Substitutions in an antibody Fv modelled against a RelE/ParE family toxin

The target is a type II toxin-antitoxin system RelE/ParE family toxin from Frigoriflavimonas asaccharolytica, possibly a single domain of it: MVGKITFTSRFIQQLDYLQQALYQEKYFSSIENVDVYIDKIYDYIEENIEKPTVRKNNQAKFKKHGKKYLKYKANQRTTWYIFFDDKDGKFLVNYIINNHSHTFSELL

The starting Fv is: VH: QVQLVETGGGLVQPGGSLRLSCEASEINFSDDYMTWVRQAPGKGLEWVSLIFPDGKAYLSDSLKGRFTVSRDNSKNTMNLEMNSLRAGDTAVYYCARESYDGDIPMDVWGQGTTVTVSS VL: AIQLTQSPSSLSASVGDRVTITCQATHDVLDILNWYQQKPGKAPKLLIYDADILHTGVPSRFSGSGFGTTFTFTISSLQPEDIATYFCHQPYMFRDIFGPGTKVEIK

The predicted pose of the binder on its target:
């Protein structure tokens, strides 16, 4: 598993932006709770990216972000969509959005 | 496992007030999102309110200022306070929950309580 | 505000017919779109969530598809007990939005 998954700098920047937004808006009582939330997104990717439940990305407006995606339901109202490509048993994770916004600046 | 029962419906004159209650018969109400949905006779479903586990509440824009929603997790109840009632508020009022554990939308509904606003 | 529309508003079909209902959203909802069945005098019942996932205990003749703004709901072989109104539903952030419903009857 280690070394099979590469996260693009865009993806990492998106999660760093999310972490900053969650901390600044004080949605969590401590920075540790924010870090746990972000870690769960990464953990979900590592646990699920090889599973047959990954989905083909047939949507024209998201095609530039990868041919496949994962769905991660963080709670009853928030679902994260994680776009990636795979080749020769390796995975490139490119982009993340949620069901409320297509950018992290519009989170919540 | 969760059963929802609405009470408090009845006949009321325009301008009057009613308080509806939704009681869950099974435990773990405290983690669920709870919703009021209404249906006027012969009409579709209309969202009324959503209330989070911590009591933070959201109401339909057309009902703000007249309706208030609350919950008491120790009693497994959700309440809808309705004031300044109008004929257009005549409907069956359903409560529904979104399961925390299943990430499934409103999968448990009460059987509804009828509110009739008529002179 | 976000709106859902449905077509047709009503239909009549024979037992065994394939029935298709369409839901349109005014903005992109990805695949977060649900379908409810309501029989006369009863509370709504969840059939399909997230566009294409069958809820537990729902017969396999029911199916859904879609992503973005256009969604379809299909009954592959209409049965007498499927007489109902069918609603699409979108749980958005802090609110729920319902389509106007499609009434399904048997000829």
């Amino acid at each position: 598993m280690v070394g099979k998954i590469t996260f693009t700098s865009r993806f990492i920047q998106q999660l760093d932006y999310l972490q900053q937004a969650l901390y600044q808006e004080k949605y969590f009582s401590s920075i540790e709770n924010v870090d746990v939330y972000i870690d769960k997104i990464y953990d979900y990717i590592e646990e699920n990216i090889e599973k047959p439940t990954v989905r083909k990305n047939n949507q024209a407006k998201f095609k530039k972000h990868g041919k496949k995606y994962l769905k991660y339901k963080a709670n009853q109202r928030t679902t994260w969509y994680i776009f990636f490509d795979d080749k020769d048993g390796k995975f490139l994770v490119n982009y993340i959005i949620n069901n409320h916004s297509h950018t992290f600046s519009e989170l919540l | 496992q969760v059963q929802l029962v609405e009470t408090g419906g009845g006949l009321v004159q325009p301008g009057g007030s009613l308080r509806l209650s939704c009681e869950a018969s099974e435990i773990n109400f405290s983690d669920d999102y709870m919703t009021w949905v209404r249906q006027a006779p012969g009409k579709g479903l209309e969202w009324v309110s959503l209330i989070f586990p911590d009591g933070k509440a959201y109401l339909s824009d057309s009902l703000k200022g007249r309706f208030t929603v609350s919950r008491d997790n120790s009693k497994n109840t959700m309440n809808l306070e309705m004031n300044s009632l109008r004929a257009g508020d005549t409907a069956v009022y359903y409560c529904a929950r979104e399961s925390y554990d299943g990430d499934i939308p409103m999968d448990v509904w009460g059987q509804g309580t009828t509110v009739t606003v008529s002179s | 505000a976000i709106q859902l529309t449905q077509s047709p508003s009503s239909l009549s079909a024979s037992v065994g017919d394939r029935v298709t209902i369409t839901c349109q959203a005014t903005h992109d909802v990805l695949d977060i779109l649900n379908w409810y069945q309501q029989k006369p005098g009863k509370a709504p019942k969840l059939l399909i969530y997230d566009a294409d996932i069958l809820h537990t205990g729902v017969p396999s003749r029911f199916s859904g598809s879609g992503f973005g703004t256009t969604f379809t709901f299909t009954i592959s072989s209409l049965q007498p007990e499927d007489i109902a109104t069918y609603f699409c539903h979108q749980p958005y952030m802090f609110r729920d939005i319902f389509g106007p419903g499609t009434k399904v009857e048997i000829k």

The site is rich in positive charge, with Lys71 and Lys73 on a strand, Lys61 in a helix, and Arg55 and Arg77 in loops. Phe62, Tyr81 and Ile97 provide a nonpolar patch. Binder residues are marked VH or VL and numbered sequentially along each chain; unmarked residues are the target's.

All structures and outcomes here come from computation, not experiment. Each mutant is made from and compared with the baseline, the best design so far.

1. Q: What happens with threonine in place of VL Ile32 and glycine in place of VL Asp52? A: Predicted affinity falls sharply. VL Ile32 packs against Asn99 in CDR-L1, while VL Asp52 in CDR-L2 only grazes Arg55. The mutant cannot be placed reliably on the target, and neither substitution can be blamed individually.

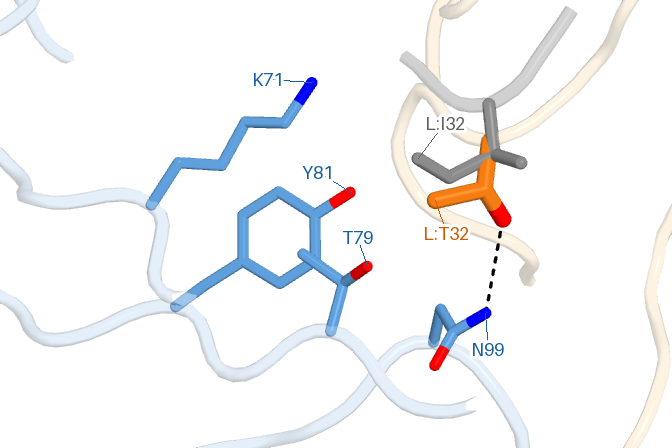
Threonine in place of VL Ile32 near Tyr81 and Asn99, with the old side chain gray, the new one orange and target residues blue. Only one of the repeated predictions is pictured each time, with dashes for its possible hydrogen bonds; only those that persist from model to model count as bonds in the text.

2. Q: What about threonine in place of VH Glu98? A: The modelled interaction gets much weaker. This CDR-H3 glutamate forms a salt bridge with Arg77. Threonine is shorter and neutral, and losing that charge pair probably explains why no dependable complex emerges.

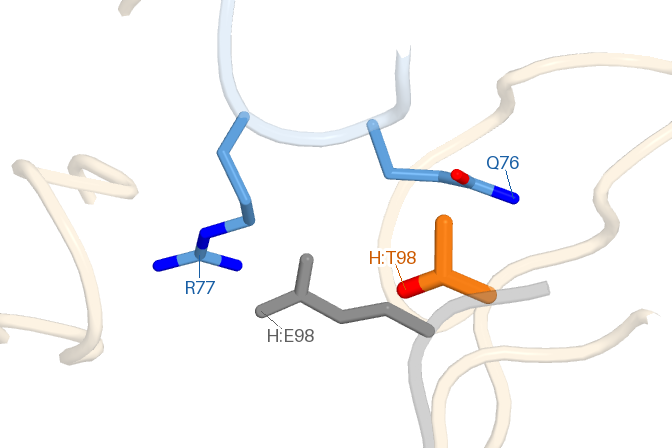
Threonine in place of VH Glu98, with Gln76 and Arg77.

3. Q: How does isoleucine fare in place of VL Leu30? A: The calculation disfavors it. The CDR-L1 leucine rests against Phe62, Tyr81, Ile97 and Asn99, whereas the mutant's position is uncertain. Isoleucine is equally hydrophobic but branches nearer the backbone, which may suit this patch poorly.

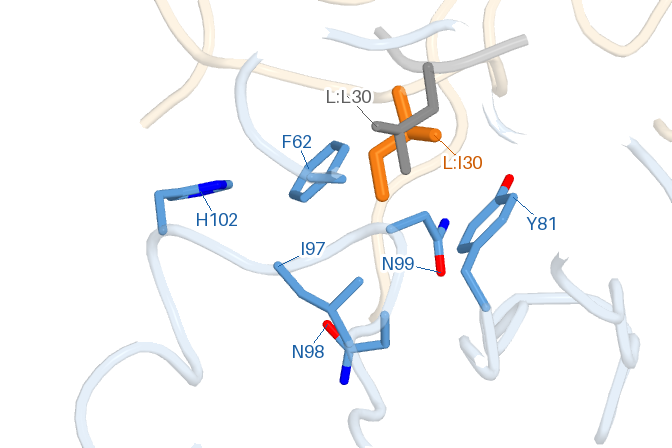
Isoleucine in place of VL Leu30, with Phe62, Tyr81, Ile97 and Asn99.

4. Q: What follows from asparagine in place of VH Tyr100 and phenylalanine in place of VL Asp52? A: The mutant is expected to be a weaker binder. VH Tyr100 in CDR-H3 only brushes Gln76, as VL Asp52 does Arg55. Such light contacts do not explain the result, and the new complex is too uncertain to interpret.

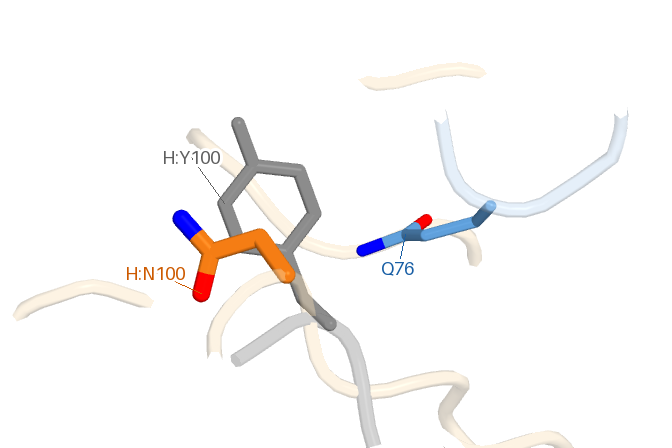
Asparagine in place of VH Tyr100, with Gln76.

5. Q: What does glycine do in place of VL Met93? A: Predicted affinity stays about the same, and the baseline stands. The CDR-L3 methionine packs against His100; glycine instead makes a backbone hydrogen bond with Arg77. One contact may offset the other.

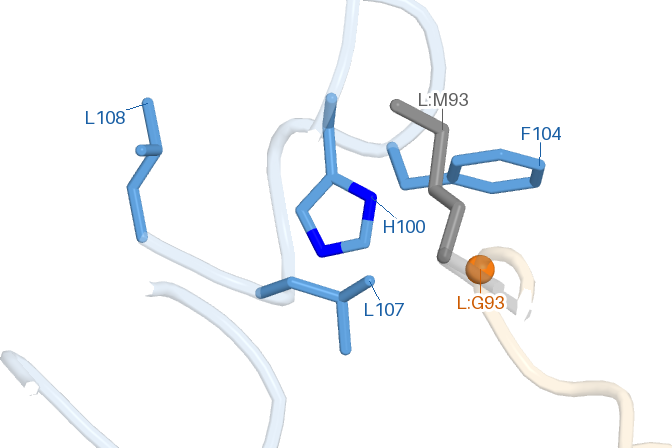
Glycine in place of VL Met93, with His100 and Phe104.

6. Q: And histidine in place of VH Glu98? A: The calculation strongly disfavors it, and yields no trustworthy arrangement. Histidine can hydrogen-bond but has no negative charge for Arg77, which suggests that polarity alone is insufficient.

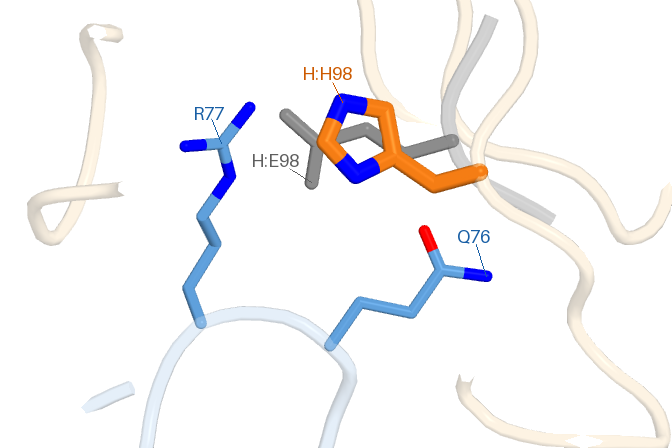
Histidine in place of VH Glu98, with Gln76 and Arg77.

7. Q: What comes of valine in place of VL Asp50? A: The modelled interaction gets weaker. This CDR-L2 aspartate forms salt bridges with Lys71 and Lys73. Nonpolar valine can balance neither charge, a likely reason the mutant has no reliable placement.

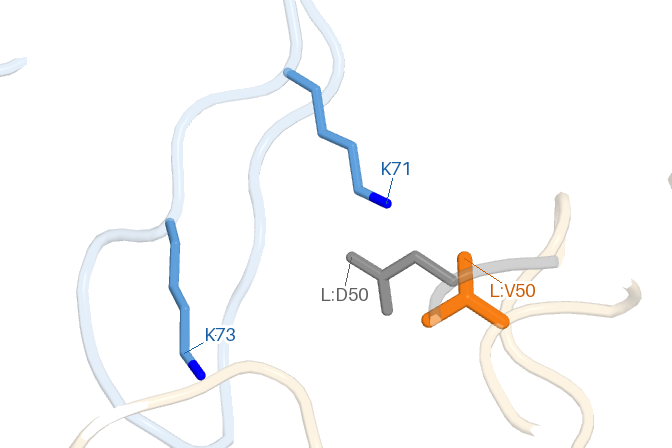
Valine in place of VL Asp50, with Lys71 and Lys73.

8. Q: How does proline fare in place of VH Asp103? A: Predicted affinity rises, and this mutant becomes the baseline. The CDR-H3 aspartate packs against Lys73 and makes a backbone hydrogen bond with it, but no salt bridge. Proline packs against both Lys73 and Gln76, and VH Glu98 also comes to touch Gln76. The charge seems dispensable here, and the ring may steady the loop.

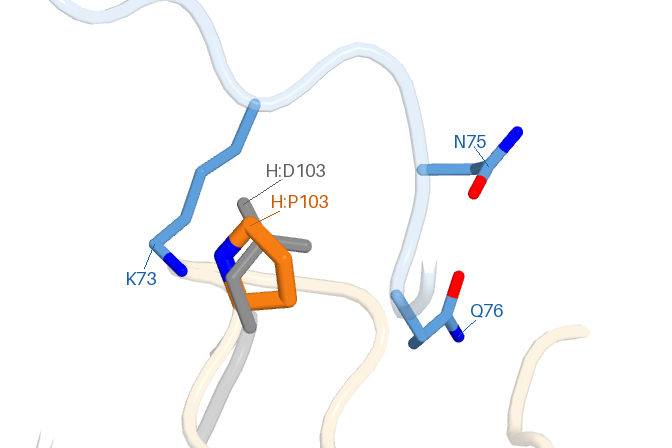
Proline in place of VH Asp103, with Lys73, Asn75 and Gln76.

9. Q: What happens with tyrosine in place of VL Asp50? A: The mutant is expected to be a much weaker binder, and its placement is unresolved. Like valine, tyrosine removes the charge facing Lys71 and Lys73, and its bulk may add to the cost.

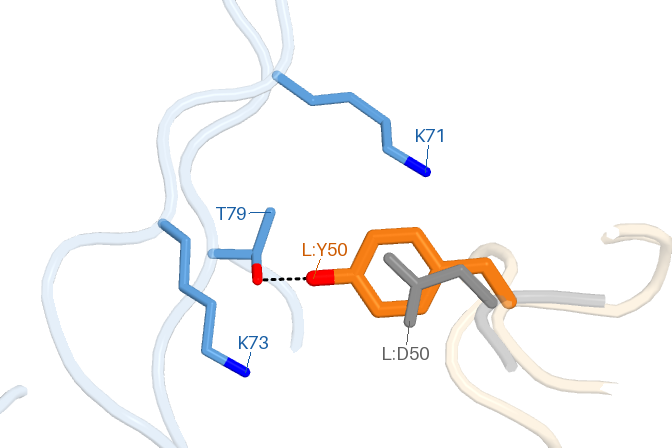
Tyrosine in place of VL Asp50, with Lys71, Lys73 and Thr79.

10. Q: What about tyrosine in place of VH Glu98? A: Predicted affinity falls steeply, with no convincing complex. The glutamate now touches Gln76 as well as pairing with Arg77. Small, polar and aromatic replacements all fare badly, pointing to the missing carboxylate as the common cause.

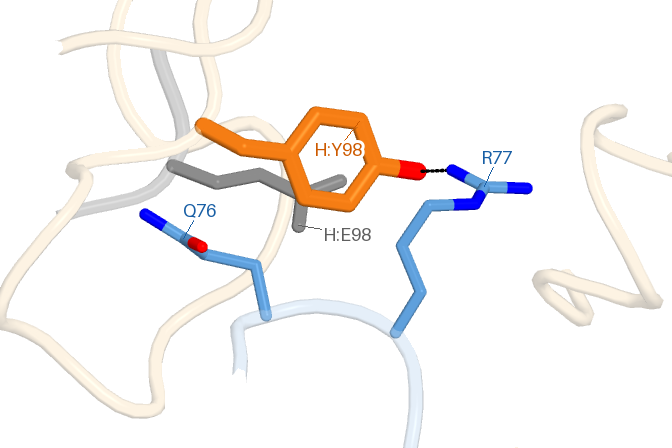
Tyrosine in place of VH Glu98, with Gln76 and Arg77.

11. Q: What does phenylalanine do in place of VL Leu30? A: The calculation favors it, and it joins the baseline. Leucine at this stage touches Phe62, Tyr81 and Asn99; phenylalanine also reaches Ile97 and Asn98. VL Phe67 takes over from VL Asp31 in packing against Tyr81. A broad, flat ring probably covers this patch better than leucine or isoleucine.

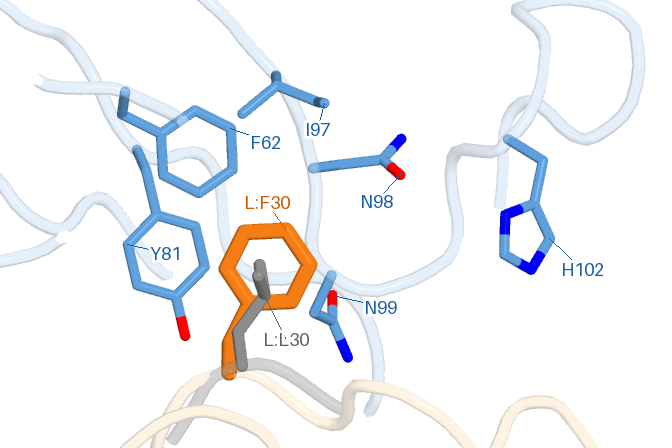
Phenylalanine in place of VL Leu30, with Phe62, Tyr81, Ile97, Asn98 and Asn99.

12. Q: And tyrosine in place of VH Asp32? A: The modelled interaction gets weaker. The CDR-H1 aspartate only skims Gln76, and tyrosine finds no lasting partner. VH Tyr100 gains a backbone hydrogen bond with Gln76, but VH Pro103 loses its packing against Lys73 and Gln76, so the harm may be indirect.

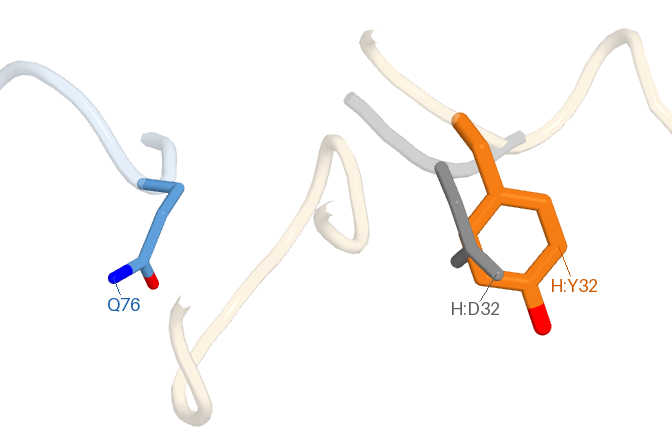
Tyrosine in place of VH Asp32, with Gln76.

13. Q: What follows from glycine in place of VL Tyr92 and leucine in place of VL Met93? A: Predicted affinity rises greatly, and both enter the baseline. In CDR-L3, the tyrosine hardly meets Arg77 or His100, whereas glycine makes a backbone hydrogen bond with Arg77. Leucine keeps methionine's contact with His100 and adds Phe104. Elsewhere, VH Tyr33 hydrogen-bonds to Asn75, and VH Asp54 and VH Tyr100 reach Ile31, although VH Pro103 leaves Gln76 and a salt bridge between VL Asp52 and Arg55 is lost. The pair may let the Fv settle more snugly, but the credit cannot be divided.

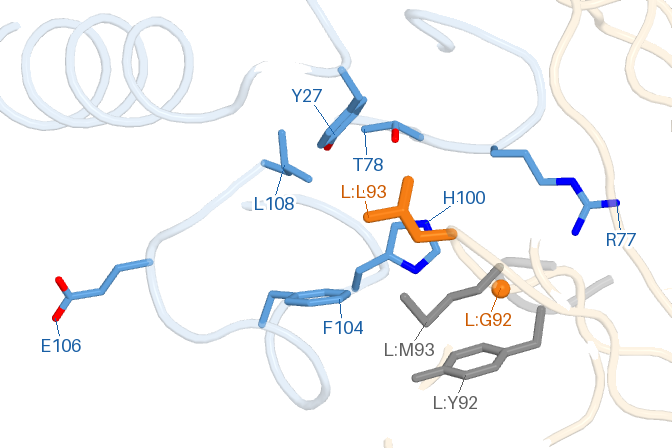
Glycine in place of VL Tyr92 and leucine in place of VL Met93, with Arg77, His100 and Phe104.

14. Q: How does tyrosine fare in place of VH Leu50? A: The mutant is expected to be a weaker binder. Either residue packs against Arg77 from CDR-H2, but with tyrosine, VH Tyr33 loses Asn75 and Arg77, and VH Asp54 loses Ile31. The larger ring may displace its neighbors, at a cost that restored contacts with Gln76 and Arg55 do not repay.

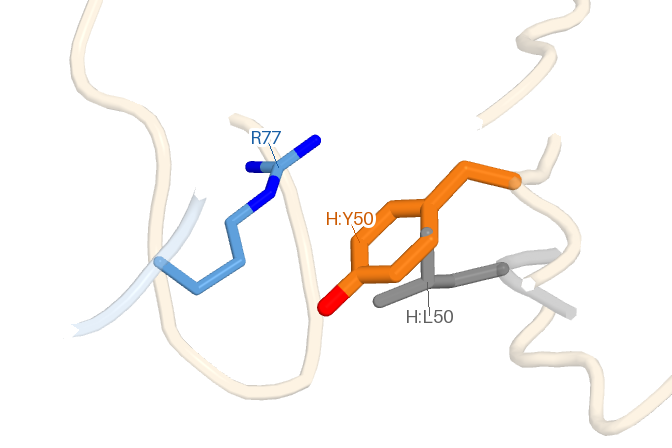
Tyrosine in place of VH Leu50, with Arg77.

15. Q: What comes of arginine in place of VL Leu93? A: The calculation disfavors it. Arginine keeps His100 and Phe104, reaches Leu107 and Leu108, and hydrogen-bonds to the Leu108 backbone. VH gains contacts with Gln76 and Arg77, but loses its hold on Ile31 and the VH Tyr33 bond to Asn75. The long, charged side chain may shift the Fv, so extra local contacts need not help.

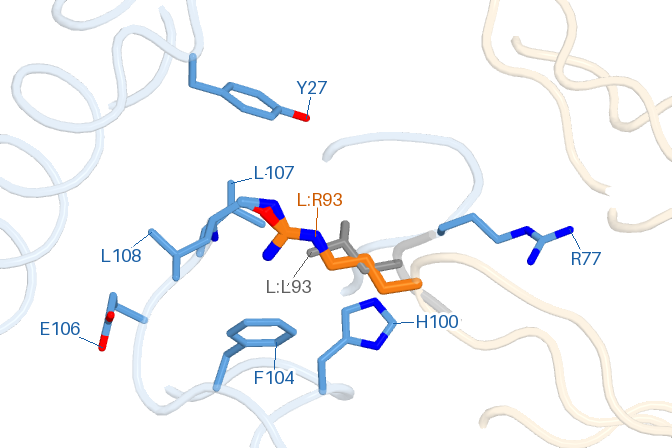
Arginine in place of VL Leu93, with His100, Phe104, Leu107 and Leu108.

16. Q: What happens with aspartate in place of both VH Tyr100 and VH Pro105? A: Predicted affinity falls. VH Tyr100 by now packs against Ile31, Glu32 and Asn75, hydrogen-bonds to the latter two, and pairs backbone to backbone with Gln76. VH Pro105, also in CDR-H3, only grazes Gln76. Neither aspartate makes a stable contact. Losing the tyrosine's network is a plausible cause, though the substitutions are not separated.

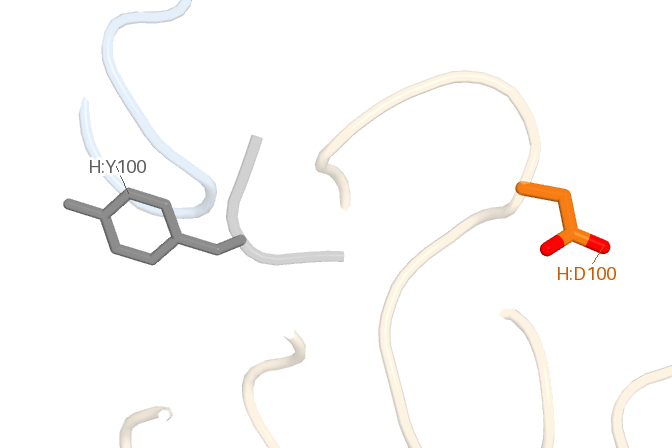
Aspartate in place of VH Tyr100, with the old binder overlaid on the new pose and no target residue close enough to draw.

The best design carries VH Pro103, VL Phe30, VL Gly92 and VL Leu93. Its interface is modelled with confidence, and it is expected to be a much stronger binder than the starting Fv: VH: QVQLVETGGGLVQPGGSLRLSCEASEINFSDDYMTWVRQAPGKGLEWVSLIFPDGKAYLSDSLKGRFTVSRDNSKNTMNLEMNSLRAGDTAVYYCARESYDGPIPMDVWGQGTTVTVSS VL: AIQLTQSPSSLSASVGDRVTITCQATHDVFDILNWYQQKPGKAPKLLIYDADILHTGVPSRFSGSGFGTTFTFTISSLQPEDIATYFCHQPGLFRDIFGPGTKVEIK

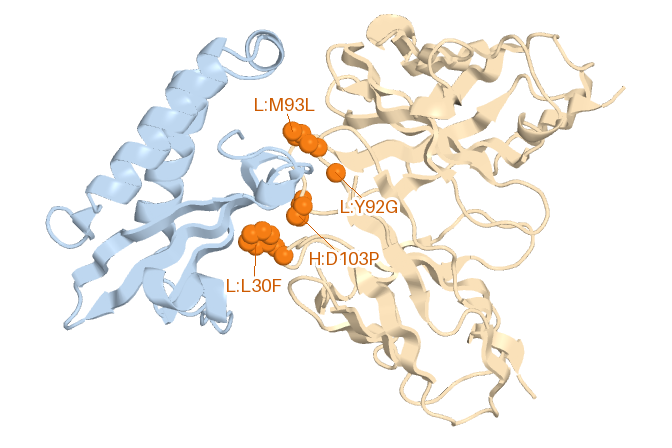
The whole final complex, with the target pale blue, the binder pale orange and side chains that differ from the start as orange spheres.

Against this target, the predictions favor acidic side chains that meet a basic partner directly: VH Glu98 at Arg77, and VL Asp50 at Lys71 and Lys73. VL Asp28, VL Asp31 and VL Asp96 also form salt bridges, but are untested. Arg77 is the hub, also receiving backbone hydrogen bonds from CDR-L3 and packing from VH Tyr33 and VH Leu50.

Around these charges, the predictions favor an aromatic ring at VL 30 for the Phe62, Tyr81 and Ile97 patch, proline at VH 103 beside Lys73, and glycine with leucine at VL 92 and 93, facing Arg77, His100 and Phe104. VH Tyr100 appears worth keeping. They disfavor neutral replacements at VH 98 or VL 50, isoleucine at VL 30, tyrosine at VH 32 or VH 50, arginine at VL 93, and aspartates at VH 100 and 105 together, where the added charges find no partner.